User: How can a small protein grip a site that offers both a strand's backbone hydrogen-bonding groups and a neighboring helix's mix of greasy and polar side chains? The target is hydrogenase maturation factor HypA from a Spirochaetota bacterium.

Target: MLMHELTVVSNIFKIILQTAKNNNLSKISKINIKVGRQRHLAPDLMEFAFNSVSKNTIAAGASLAIERVDIRMRCSSCGLDFVVGDNTYLCISCGSPKLETISGKDLLIESIEGEL

Starting minibinder: MKFFIQRVKFADGTIVIAYLALVEDEKGNIRAFIHFEGPEASLQNGKILEQKEITDKELIEKLKKIFGLN

Predicted complex (target, then binder):
Amino acid sequence: MLMHELTVVSNIFKIILQTAKNNNLSKISKINIKVGRQRHLAPDLMEFAFNSVSKNTIAAGASLAIERVDIRMRCSSCGLDFVVGDNTYLCISCGSPKLETISGKDLLIESIEGEL
Amino acid sequence: MKFFIQRVKFADGTIVIAYLALVEDEKGNIRAFIHFEGPEASLQNGKILEQKEITDKELIEKLKKIFGLN
């Protein structure tokens, strides 16, 4: 739902602006973010939300690059690392339910490009 | 062009490394490139605790590749 993506993008955009301010940027031209697949965020809706929240700010017209990060888990019983789809609850090798998420659950600002 | 390493403290107390590159273009404008090290940059406001200029040539060459600079 667009309301979900708008809320998430609005929050991360505030942090992007603060980062730019801390580094004395007067303009933001490009932002790279990593989005874990477990977050269930649609990139096209995020881009739409970003264009909306960035209007009339130093990030107006900036490009937003989104990298999707697969959900990876490690089995605590046998040590196998594997990529999971939706609703994976057991190790694909040994059947253990003792799984630890390695990646794919985070939303992260990777880089910001702009001008002083 | 100059490169800096920053220690950034987020509201939850997490400290993250950020890299900053400043590059002057032909018109005298200063382009800025910021890269957060690692996956732990959170959805929180951060404060720069300290900033130091990088002089290590190997690290500078790595950062040039990350930022697409020559």

Advisor: The starting design pairs its third strand with the target's Glu110 to Leu116, while other residues reach the helix around Thr19. All structures here are models, and each effect on binding comes from a calculation on the interface rather than an experiment. Each step is compared with the reference, the best design so far.

User: What does R31K/A32P do to the starting design?

Advisor: Predicted binding is much weaker, and no reliable pose emerges. The binder's Arg31 had a salt bridge to target Glu113, and Ala32 a backbone hydrogen bond to target Gly114. Proline lacks an amide hydrogen and may disrupt strand pairing, though its effect is not separated from the lysine's.

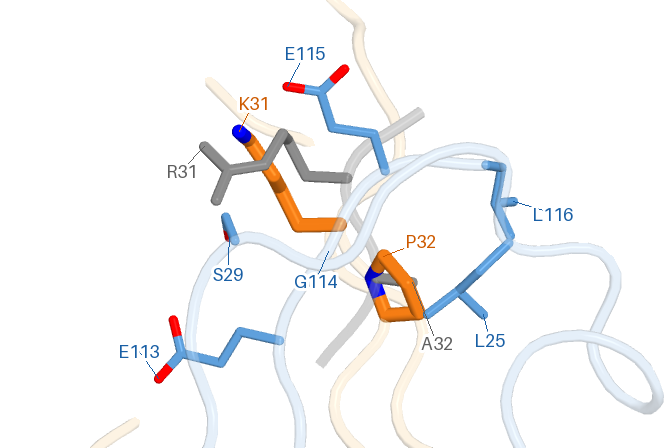
R31K/A32P near target Glu113 and Gly114, with old side chains gray, new ones orange and target residues blue. In every panel, a dashed line is a polar contact in that particular model; the text goes by what most predictions agree on, which may be fewer bonds.

User: And F33Y/L43Y?

Advisor: Predicted binding hardly changes. The binder's Tyr33 rests on target Glu113 as phenylalanine did. In a loop, Tyr43 keeps target Ile15 but trades Ile12 and Leu107 for Ile109. The starting design remains the reference.

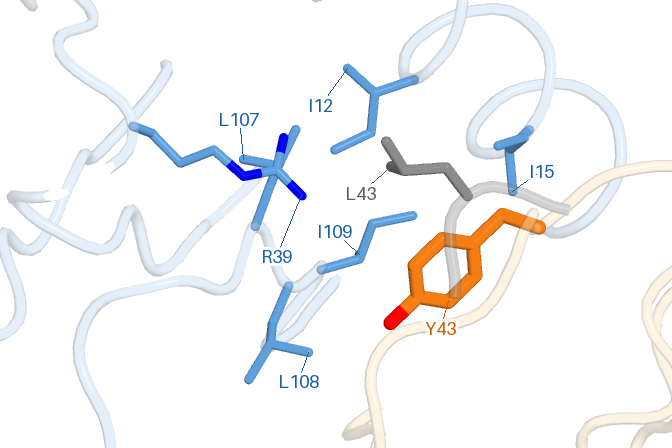
L43Y beside target Ile12, Ile15, Leu107 and Ile109.

User: What about I30M/Q44N?

Advisor: This is predicted to impair binding and is dropped. The binder's Met30 preserves the backbone bond and packing with target Leu116. Its Asn44 loses glutamine's faint contact with target Ile15, and its Arg31 leaves target Glu115. These small differences offer no clear cause.

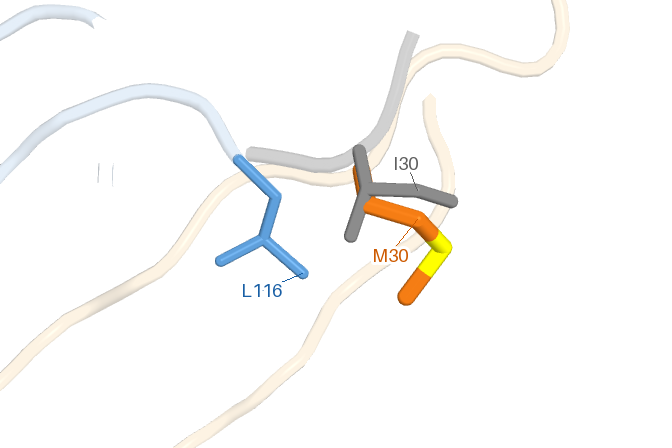
I30M beside target Leu116.

User: How does G46P/I66L fare?

Advisor: Predicted binding is stronger, making this the reference. The binder's Pro46 keeps glycine's backbone hydrogen bond to target Asn22 and adds packing against Ile15 and Gln18. Its ring may also stiffen the loop. Binder position 66, in a helix, has no lasting target contact either way, but an indirect contribution is possible.

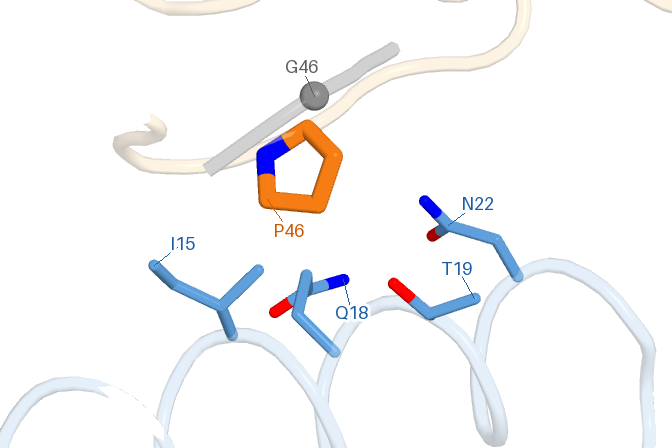
G46P beside target Ile15, Gln18 and Asn22.

User: What follows from F33L/P46E?

Advisor: Binding is predicted to be much weaker. The binder's Leu33 still meets target Glu113, while Glu46 gives up target Ile15 and gains hydrogen bonds to Thr19. Stripping water from a carboxylate may cost more than those bonds repay, or losing the aromatic ring at 33 may matter.

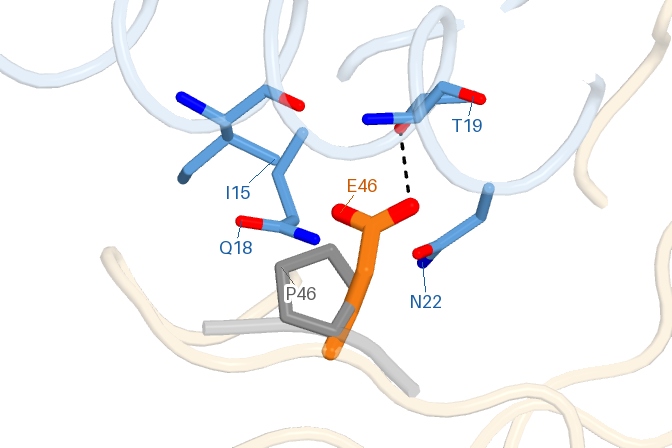
P46E beside target Ile15, Gln18 and Thr19.

User: And L43R/N45R?

Advisor: Predicted binding stays about level. In this reference, binder position 43 only grazes target Ile15 and position 45 makes no consistent contact. The arginines behave likewise, probably leaving their charges in water.

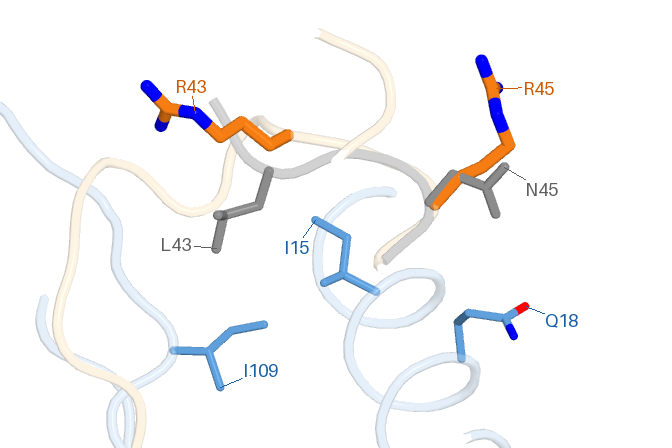
L43R/N45R near target Ile15 and Gln18.

User: What does N29R/F33Y do?

Advisor: It leaves predicted binding essentially unchanged. The binder's Arg29 brushes target Glu115 as asparagine did, and Tyr33 keeps the Glu113 contact. Binder Arg31 gains hydrogen bonds to target Ser29 and Gly114, without evident benefit.

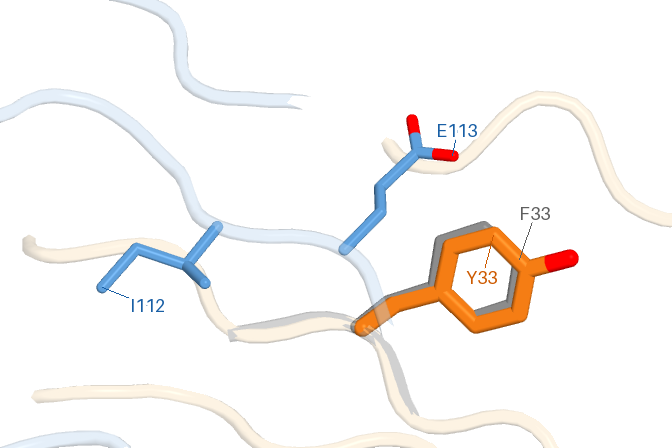
F33Y beside target Ile112 and Glu113.

User: And F33Y/P39L?

Advisor: The pair is predicted to improve binding and becomes the reference. The binder's Pro39 only skimmed target Leu108, whereas Leu39 packs against Ile109 and forms a backbone hydrogen bond with it. Binder Phe36 also gains target Ile112. Replacing proline frees an amide hydrogen and plausibly extends the strand pairing. Since F33Y appeared in two neutral steps, Leu39 is the likelier contributor, though it is never tested alone.

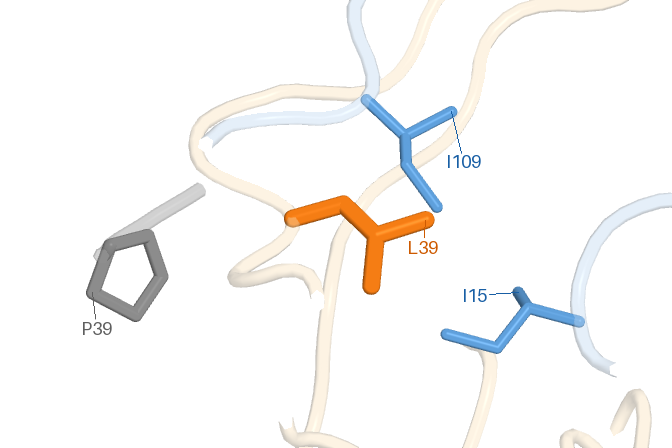
P39L near target Ile15 and Ile109, with the old binder overlaid on the new pose.

User: What happens with F36S/E40V?

Advisor: Predicted binding is far weaker. The binder's Phe36 lay against target Thr19, Ile109 and Ile112, but serine retains only the backbone bond to Glu110. Binder Val40 keeps the contact with target Leu108 and removes a negative charge near Asp106, so the lost aromatic packing is the more plausible cause.

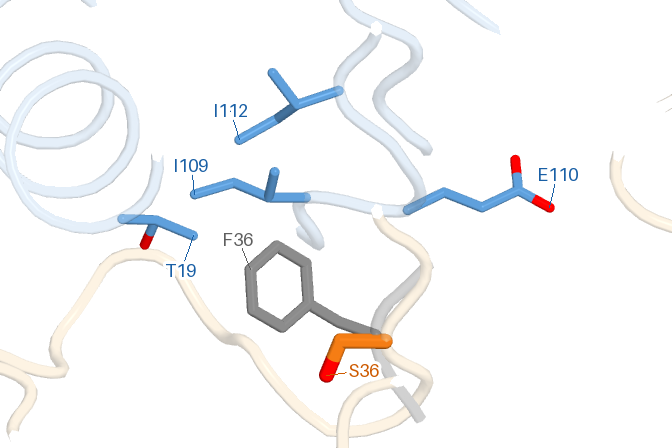
F36S beside target Thr19, Ile109 and Ile112.

User: How about F36D/A41S?

Advisor: It is predicted to impair binding severely, and the pose shifts. The binder's Asp36 only grazes target Leu107 and Leu108. Binder Ala41 had touched target Ile12 and Leu107, bonding to the latter's backbone, while Ser41 instead meets target Val8 and Arg39. Both substitutions put polar groups where nonpolar ones met a greasy surface, which may explain the displacement.

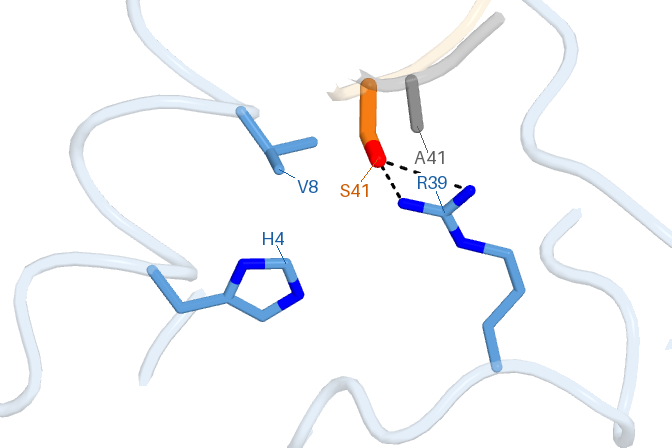
A41S near target Val8 and Arg39, with the old binder overlaid on the new pose.

User: And A32G/I34Q?

Advisor: Much weaker binding is predicted. The binder's Ala32 and Ile34 made backbone bonds to target Gly114 and Ile112, and both bonds disappear, along with Ile34's packing on Asn23. Glycine is flexible and glutamine favors strands less than isoleucine does, so either could loosen the pairing.

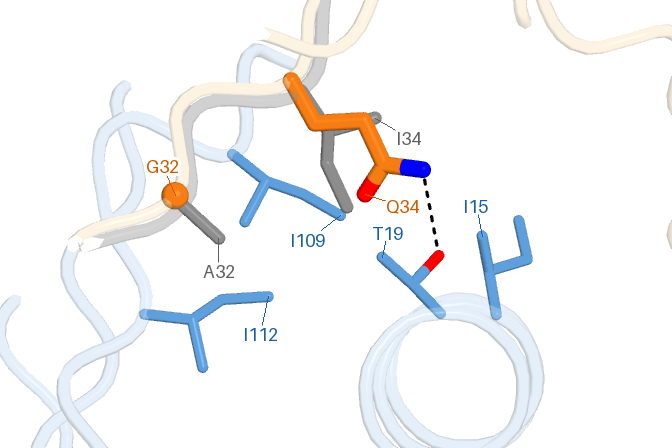
A32G/I34Q near target Thr19 and Ile112, with the old binder overlaid on the new pose.

User: What does I34Y/K47P give?

Advisor: Predicted binding weakens sharply, and the contacts do not show why. The binder's Tyr34 keeps isoleucine's interactions and adds packing on target Leu25 and Ile112, while Pro47 brushes target Asn22 as lysine did. The tyrosine may crowd the site, or the proline may distort the binder's fourth strand.

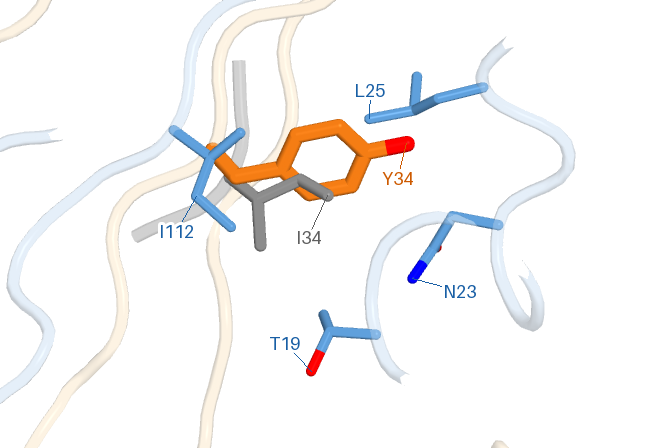
I34Y beside target Asn23, Leu25 and Ile112.

User: And P46G/Q51E?

Advisor: Predicted binding is about the same. The binder's Gly46 loses packing on target Gln18 but keeps the backbone bond to Asn22, and position 51 stays in marginal contact with target Asn23. Proline thus seems dispensable in this reference, where it no longer packs against target Ile15.

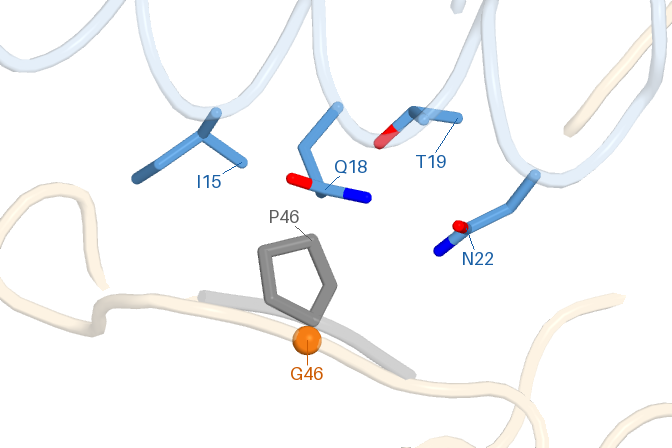
P46G beside target Gln18 and Asn22.

User: What about Y33R/H35F?

Advisor: There is little change in predicted binding. The binder's Arg33 adds a salt bridge to target Glu113, and Phe35 lies against target Glu110 as histidine did. Water may compete with the ion pair, limiting its value.

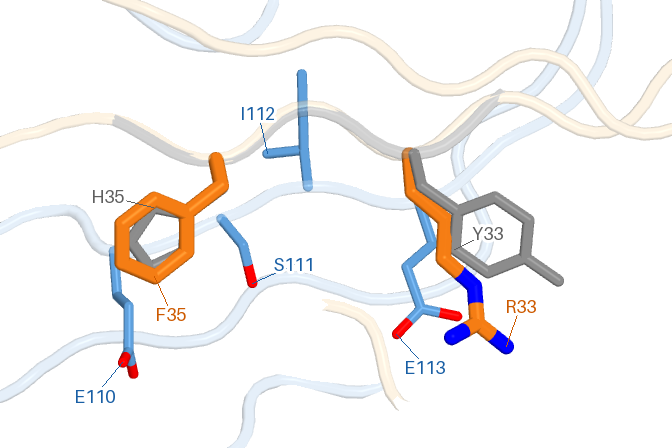
Y33R/H35F beside target Glu110 and Glu113.

User: How does L22G/I30L fare?

Advisor: Predicted binding holds steady. Binder position 22 loses its contact with target Leu116, but Leu30 keeps both packing and backbone bond there. Binder Ala32 now touches that leucine too, perhaps compensating.

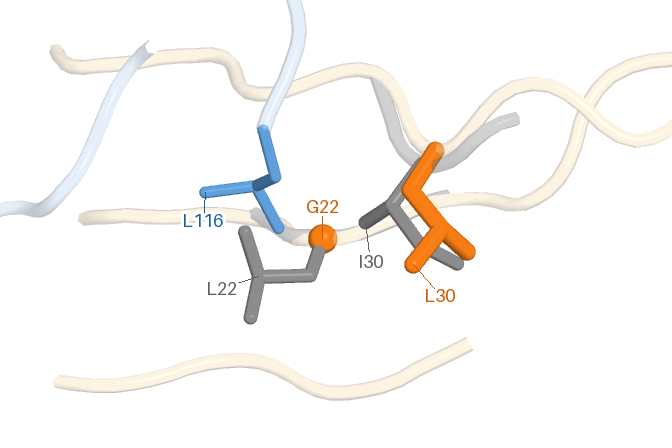
L22G/I30L beside target Leu116.

User: And E40M/I48L?

Advisor: This has little effect on predicted binding. The binder's Met40 removes the like-charge pairing with target Asp106 and packs against it and Leu108. Binder Leu48 touches target Asn22 more lightly than isoleucine did, so a gain and a loss may cancel.

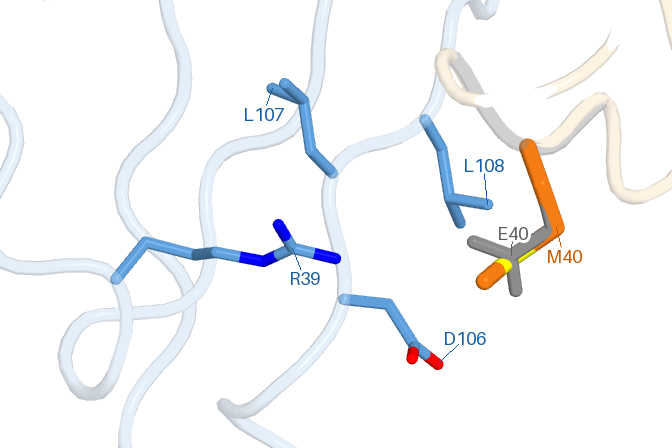
E40M beside target Asp106 and Leu108.

User: Which design is best overall, and what does this target want?

Advisor: The best carries F33Y/P39L/G46P/I66L. Its predicted binding is much stronger than the starting design's, with a confidently modelled interface.

Final minibinder: MKFFIQRVKFADGTIVIAYLALVEDEKGNIRAYIHFEGLEASLQNPKILEQKEITDKELIEKLKKLFGLN

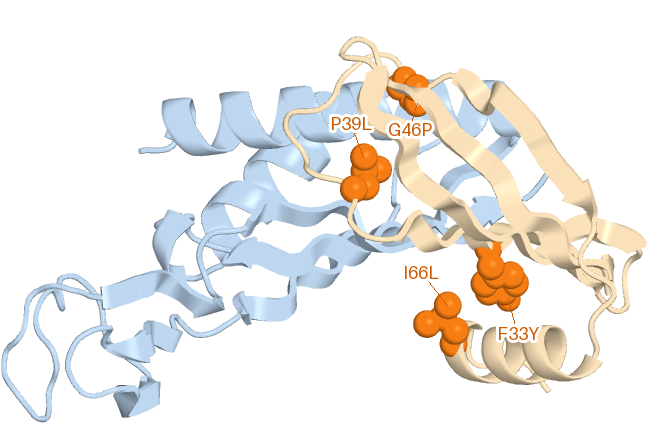
The final complex, with the target pale blue, the binder pale orange and side chains that differ from the start as orange spheres.

The predictions favor extended backbone pairing, with binder positions 30, 32, 34, 36, 39 and 41 bonding to target Leu116, Gly114, Ile112, Glu110, Ile109 and Leu107, respectively. They favor nonpolar side chains along this stretch: aromatic Phe36 between the target's helix and strand, branched Ile34, leucine rather than proline at 39, and small alanines at 32 and 41. Binder position 46 bonds to target Asn22 with either proline or glycine.

Binder positions 33 and 35 face target glutamates and accept more than one large side chain, while 43 and 45 tolerate arginine. Extra salt bridges or hydrogen bonds alone do not ensure better predicted binding. With the caveat that substitutions come in pairs, the predictions argue against proline within the binder's strands, glycine at 32, glutamine or tyrosine at 34, small polar residues at 36 or 41, and glutamate at 46.